Q: Which surface of the target does this antibody Fv cover?

A: It covers a mostly helical face of a plant DC-UbP/UBTD2 N-terminal domain-containing protein, where aromatic and other hydrophobic side chains lie beside acidic ones. All structures and binding effects here are computed, and none has been measured.

Q: These are the sequences, numbered sequentially along each chain.

Target: MGCAGSTPAKGDGNVKKIRKPKPWKHPQPITKSQLVQMREEFWDTAPHYGGRKEIWDALRAASEADLTLAQAIVDSAGVIVQNADLTICYDERGAKYELPKYVLSEPTNIIRDS

Starting Fv: VH: QVQLVQSGAEVKKPGSSVKVSCKASGGFFGVQPISWVRQAPGQGLEWMGWILPVLDKTNYAQKFQGRVIITADESSNTAYMELNSLKSEDTAVYYCAKRPPRRRKKKNEPSPPTFTIWGQGTMVTVSS VL: DIVLTQTPLSLPVSLGDQASISCRSSQSLLDSFGDTELHWYLQKPGQSPKLLIYKVSNRYSGVPDRFSGSGSGTDFTLKISRVEAEDLGVYFCSQVLENAPTTFGAGTKLELK

Structure prediction before any mutation:
Amino acid sequence: MGCAGSTPAKGDGNVKKIRKPKPWKHPQPITKSQLVQMREEFWDTAPHYGGRKEIWDALRAASEADLTLAQAIVDSAGVIVQNADLTICYDERGAKYELPKYVLSEPTNIIRDS
Amino acid sequence: QVQLVQSGAEVKKPGSSVKVSCKASGGFFGVQPISWVRQAPGQGLEWMGWILPVLDKTNYAQKFQGRVIITADESSNTAYMELNSLKSEDTAVYYCAKRPPRRRKKKNEPSPPTFTIWGQGTMVTVSS
Amino acid sequence: DIVLTQTPLSLPVSLGDQASISCRSSQSLLDSFGDTELHWYLQKPGQSPKLLIYKVSNRYSGVPDRFSGSGSGTDFTLKISRVEAEDLGVYFCSQVLENAPTTFGAGTKLELK
Repeated sequence: MGCAGSTPAKGDGNVKKIRKPKPWKHPQPITKSQLVQMREEFWDTAPHYGGRKEIWDALRAASEADLTLAQAIVDSAGVIVQNADLTICYDERGAKYELPKYVLSEPTNIIRDS
Repeated sequence: QVQLVQSGAEVKKPGSSVKVSCKASGGFFGVQPISWVRQAPGQGLEWMGWILPVLDKTNYAQKFQGRVIITADESSNTAYMELNSLKSEDTAVYYCAKRPPRRRKKKNEPSPPTFTIWGQGTMVTVSS
Repeated sequence: DIVLTQTPLSLPVSLGDQASISCRSSQSLLDSFGDTELHWYLQKPGQSPKLLIYKVSNRYSGVPDRFSGSGSGTDFTLKISRVEAEDLGVYFCSQVLENAPTTFGAGTKLELK
């Protein structure tokens, strides 16, 4: 039974198991301290521009958890995962939640703080 | 410390399009909305829309829906506003604007201000 | 869209006068975080707007204390206790609610008699 025939999502379109983003480079090299600031600004900003606070809080918690706990958080919050790396998710009302890779993992071109 | 520097003045014919650029320097691009506001000579300020690059979201004023396209290029820290099917009524100074980064460094930090950072403006003149 | 109605549209003054500008909103400007998103700008000829007062009553950095903002509900006021020559220009109120179109009042020109 199941979710046969539908689309338009990437891959099979019914992602149940999440993973970390593949290695990636930020368009500009950044320091760890800048990364922390970018993350804090993102989570403080995004809820003002759409979606529901409960879902944003769950996604933040998932982004800070190991994969096992992150999976449990995503499942219990009712987050609909489009991209397995959590970069694109939806809620049950169809609101889109787009997470930049930098809140999910470190870029390969991170600069050591000096 | 963030500065917004816009492209130069343009003179256009009715029916054509214009694309104004807005380059950000000093600070993080893409994590706060960049808004576009215009002002016809002797008139008030009119918001056209914003882009929030980090969320890949745009929002357009209803008056400009279908004629305005706001985009951003994070690698160059530049936002663009394109206005199509120009009319003489589109003669105006076009501004980009954004709020400063939101930061929580101290207990009881003041509420973040709204648009505090404005570009210098780009005059677009539409005439036959 | 949220309509902001400014009065007066022109305010002739002498230097040293007190000035008062009204902005009325067609609906509540309270956001989901408990802030009222009503702001005031001054624009001088040939310049970009400059923020004076944010969230009803908070003076932005560098704004003289002769400027004050007040209001509740849908009615808001900007006051200048003693007008100086550098205060001449056009004053706009604005609202910036998340997920809503930003709007501006029509402006109030503060000018010498």

What does the first step, VH L55V, do?

A: Predicted binding is reduced. In CDR-H2, L55 rests against target F42 and A46. The shorter valine may not reach them, but no reliable pose emerges to confirm that. Leucine stays.

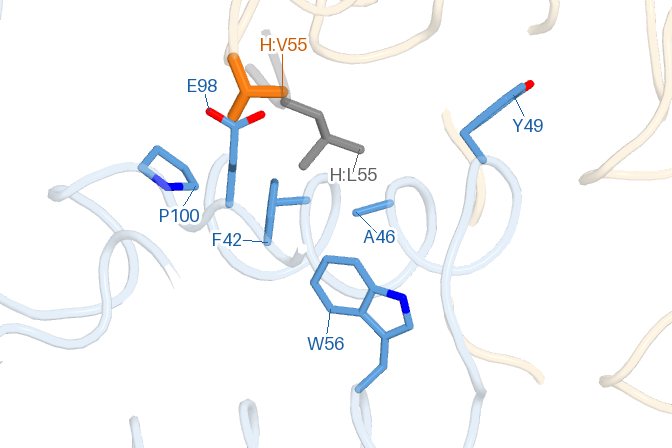
VH L55V near target F42, A46 and Y49, with the old side chain gray, the new one orange and target residues blue. Dashes in these pictures mark polar contacts in a single prediction; only those that persist from model to model count as bonds in the text.

Q: What about VH Q32R?

A: It is predicted to be neutral and is not kept. This CDR-H1 glutamine hydrogen-bonds to target E41 and T45, whereas arginine forms a salt bridge with E41. VH V31 gains packing, but VH K57 loses its hydrogen bond to the backbone of target Y49, so the changes may cancel.

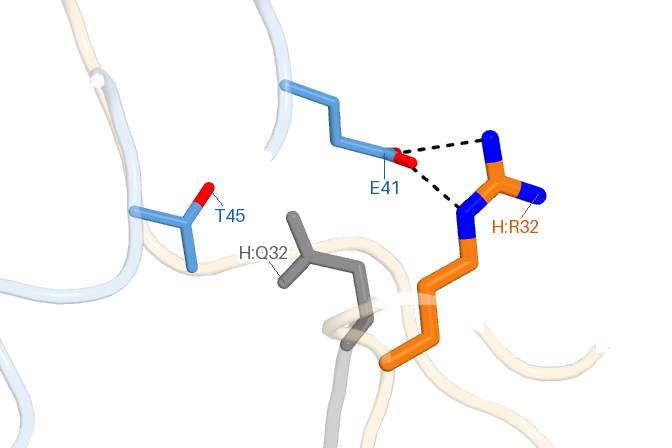
VH Q32R beside target E41 and T45.

Q: And an arginine in CDR-H2, VH V54R?

A: That underperforms in silico and is dropped. V54 nestles against target F42, P100 and Y102. A long, charged side chain probably suits this hydrophobic patch poorly, though the variant cannot be placed with confidence.

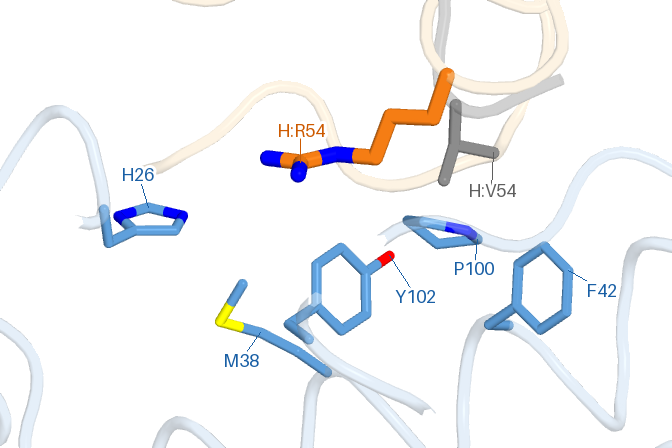
VH V54R with target F42, P100 and Y102.

Q: How does VL N99V fare?

A: Predicted binding is essentially unchanged, so asparagine stays. N99, in CDR-L3, lies against target Y49, while valine only grazes target H48. Extra packing by VH F28 and V31 may compensate.

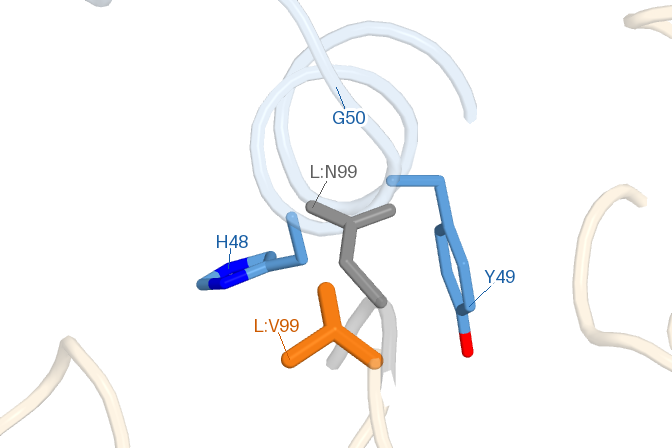
VL N99V near target H48, Y49 and G50.

Q: What happens with VH W50I?

A: It is predicted to be damaging and is discarded. The CDR-H2 tryptophan meets target Y49, and isoleucine presumably cannot replace its broad aromatic face. The new pose is too uncertain to tell.

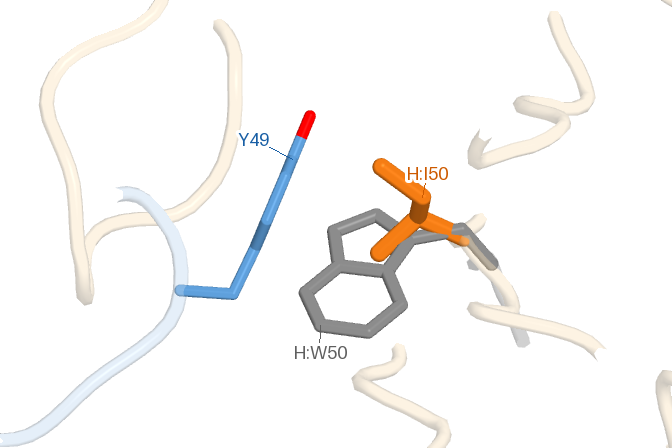
VH W50I beside target Y49.

Q: And VH L52I, in the same loop?

A: It outperforms the start in silico and becomes the best design so far. Both isomers contact target Y49. Elsewhere, VH V31 picks up target F42 and T45, while VH V54 leaves target Y102 and VH K57 loses its hydrogen bond. The different branching may adjust how the loops sit, but these contacts do not clearly explain the gain.

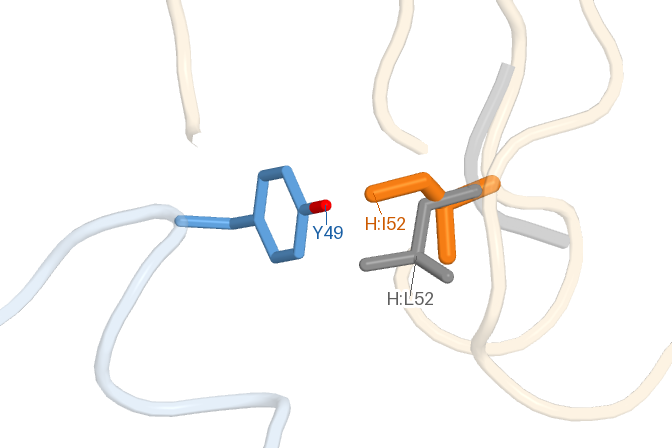
VH L52I next to target Y49.

Q: What does VH I34A/P100E/P113K do on top of that?

A: The modelled interface improves, and all three edits are carried forward. Position 34 in CDR-H1 and position 100 in CDR-H3 make no lasting target contact before or after. In CDR-H3, K113 lies against target H48 and Y49, where proline has no steady contact; lysine's long hydrocarbon stem can suit such rings. The pose also shifts, moving VH L55 from target F42 toward target E98 and P100. No single edit can take the credit.

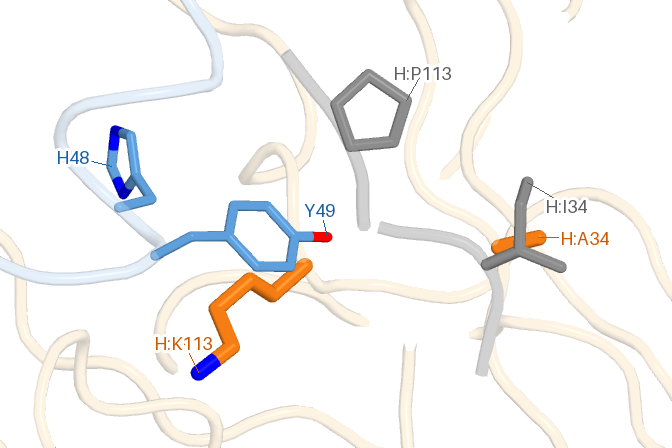
VH P113K and I34A with target H48 and Y49, the old binder laid onto the new pose.

Q: What comes of VH I52F?

A: Predicted binding is improved, making this the best design so far. Isoleucine touches target Y49, whereas phenylalanine settles against target F42, T45 and A46. The larger ring probably covers this helical surface more fully, outweighing the loss of VH V31's contact with F42 and of a backbone hydrogen bond between VL E98 and target G50.

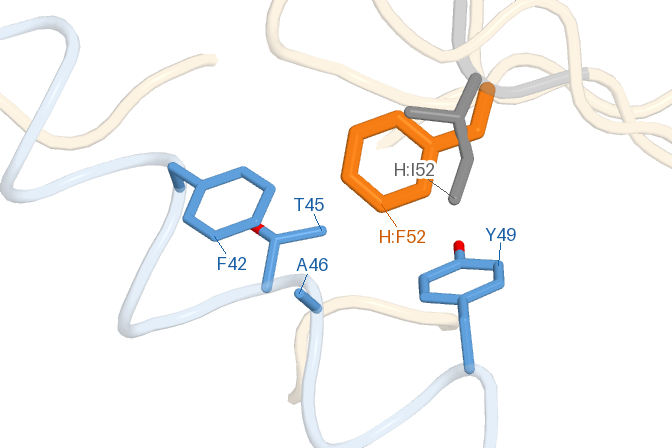
VH I52F among target F42, T45, A46 and Y49.

Q: How about a step combining VH F28W with VL D31L/E98D?

A: The modelled interface deteriorates, and none is kept. In CDR-H1, tryptophan trades F28's contacts with target Q34 and M38 for H26 and I30. In CDR-L1, leucine loses D31's faint touch on target H48. In CDR-L3, aspartate hydrogen-bonds to H48 where E98 packs against it. VH F52 also loses target F42, and VL F33 loses target P47. Lost packing may be the cost, but this step cannot separate the edits.

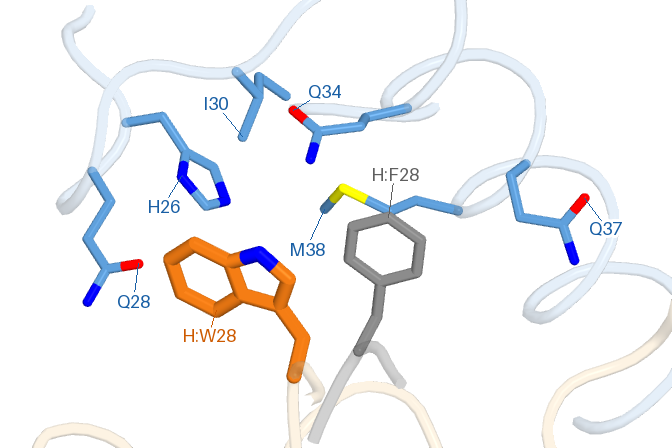
VH F28W with target H26, I30, Q34 and M38.

Q: And VH F28W alone?

A: It is predicted to be tolerated, without gain, so phenylalanine stays. Tryptophan gives up target Q34 and M38 and finds no stable partner, while VH R104 reaches target S33 and Q37. This suggests that the previous setback involves the VL edits, by themselves or in combination with W28.

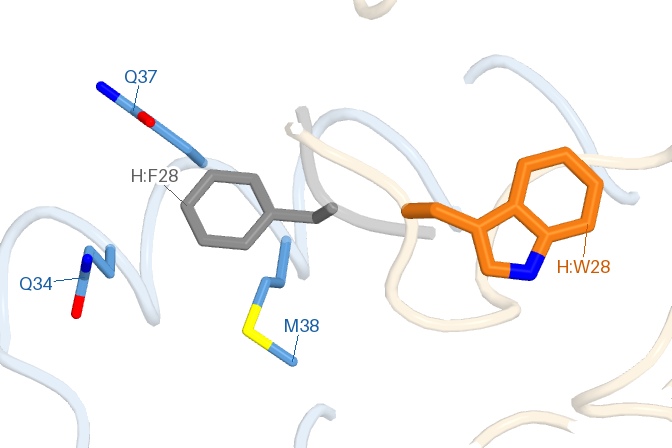
VH F28W near target Q34, Q37 and M38.

Q: What does VH P33S do?

A: Predicted binding is sharply reduced, and proline stays. This CDR-H1 residue sits against target T45 and Y49. Serine keeps the Y49 contact and even adds a hydrogen bond to it, but loses T45. Proline's ring probably provides both a close fit and a rigid loop, which the new bond cannot replace.

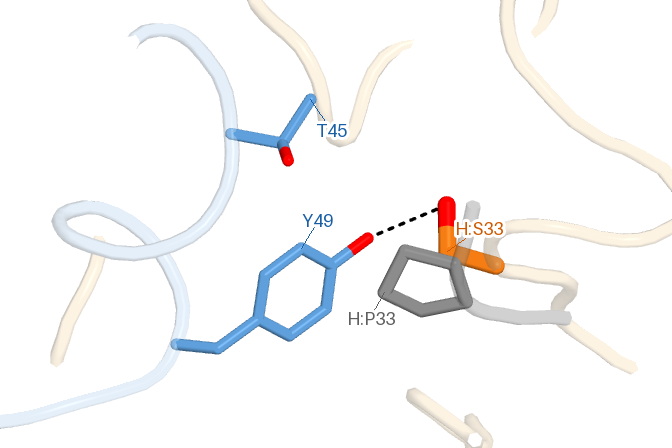
VH P33S beside target T45 and Y49.

Q: And next door, VH Q32D?

A: It is predicted to be deleterious and is dropped. Glutamine hydrogen-bonds to target E41 and packs against it, while aspartate brings a like charge close. VH R102 also loses its backbone hydrogen bond to E41. Repulsion is a plausible cause, consistent with arginine being tolerated here in the starting design.

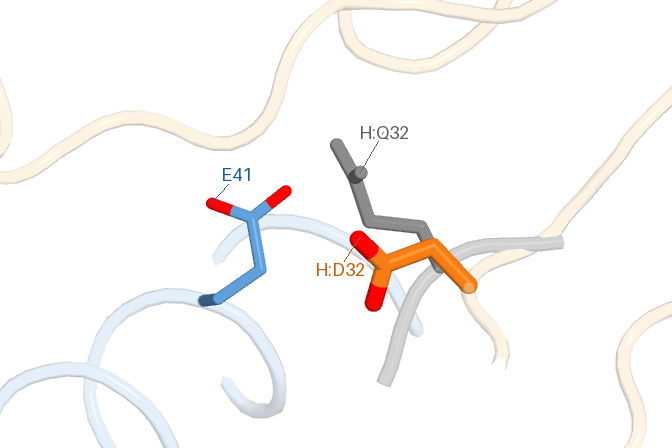
VH Q32D next to target E41.

Q: How does VH R99V turn out?

A: It performs about the same in silico and is not adopted. R99, in CDR-H3, forms salt bridges with target E41 and D44, and valine makes no steady contact. VH R102 shifts its packing from D44 to E41, and VH P112 gains a backbone hydrogen bond to target Y49. These may compensate, or the bridges may add little once the cost of shedding water is paid.

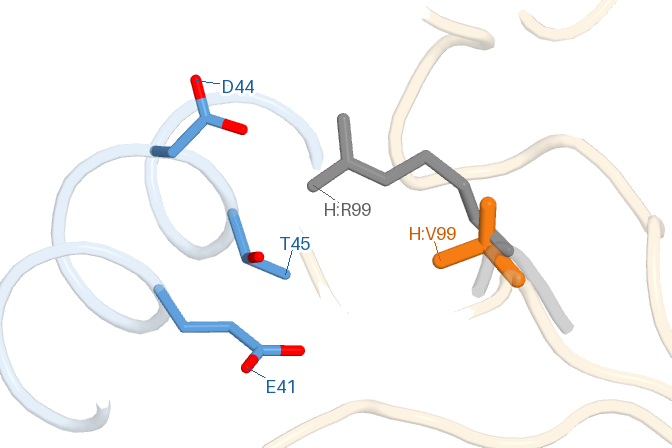
VH R99V with target E41, D44 and T45.

Q: What about VL S32D?

A: It is predicted to be neutral, so serine stays. Either residue at this CDR-L1 position only brushes target K53, and the added negative charge forms no salt bridge.

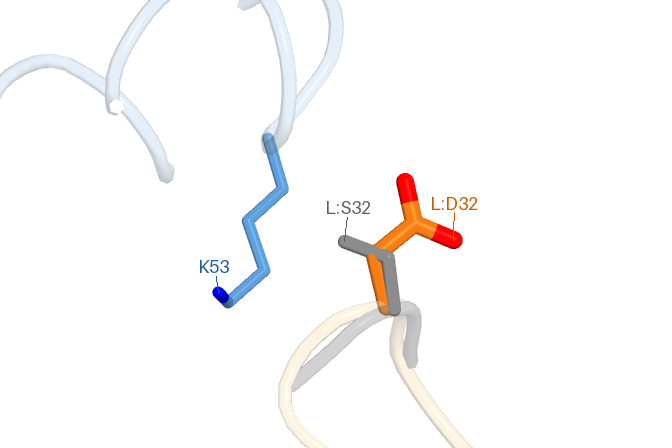
VL S32D near target K53.

Q: Which design is best overall?

A: The one carrying VH I34A/L52F/P100E/P113K, with VL unchanged. It far outperforms the start in silico, and its interface is predicted with confidence.

Its sequence: VH: QVQLVQSGAEVKKPGSSVKVSCKASGGFFGVQPASWVRQAPGQGLEWMGWIFPVLDKTNYAQKFQGRVIITADESSNTAYMELNSLKSEDTAVYYCAKREPRRRKKKNEPSPKTFTIWGQGTMVTVSS VL: DIVLTQTPLSLPVSLGDQASISCRSSQSLLDSFGDTELHWYLQKPGQSPKLLIYKVSNRYSGVPDRFSGSGSGTDFTLKISRVEAEDLGVYFCSQVLENAPTTFGAGTKLELK

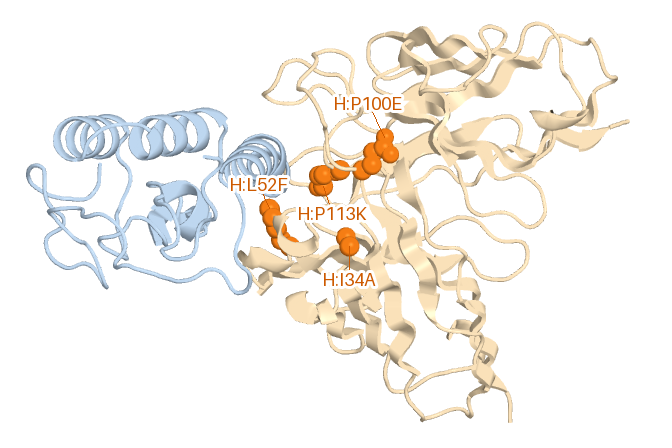
The whole final complex, with the target pale blue, the binder pale orange and side chains that differ from the start as orange spheres.

Q: So what does this target want from a binder?

A: The predictions favor close hydrophobic and aromatic packing along target F42, T45, A46 and Y49. That means proline at VH 33, tryptophan at VH 50 and phenylalanine at VH 52, with nonpolar VH V54 and L55 covering the adjoining patch around target F42, P100 and Y102. Target H48 is met by VH P112 and K113 and by VL F33 and E98, although K113 is supported only together with VH A34 and E100.

Facing target E41, they favor a neutral hydrogen-bonding or positive side chain at VH 32. VH R99 and R102 engage target E41 and D44, though R99 appears replaceable. VH 28, VL 32 and VL 99 also tolerate the single edits tried.

They disfavor smaller side chains at VH 50 and 55, arginine at VH 54, an acid at VH 32 and, most strongly, trading the proline at VH 33 for serine, even with a hydrogen bond gained.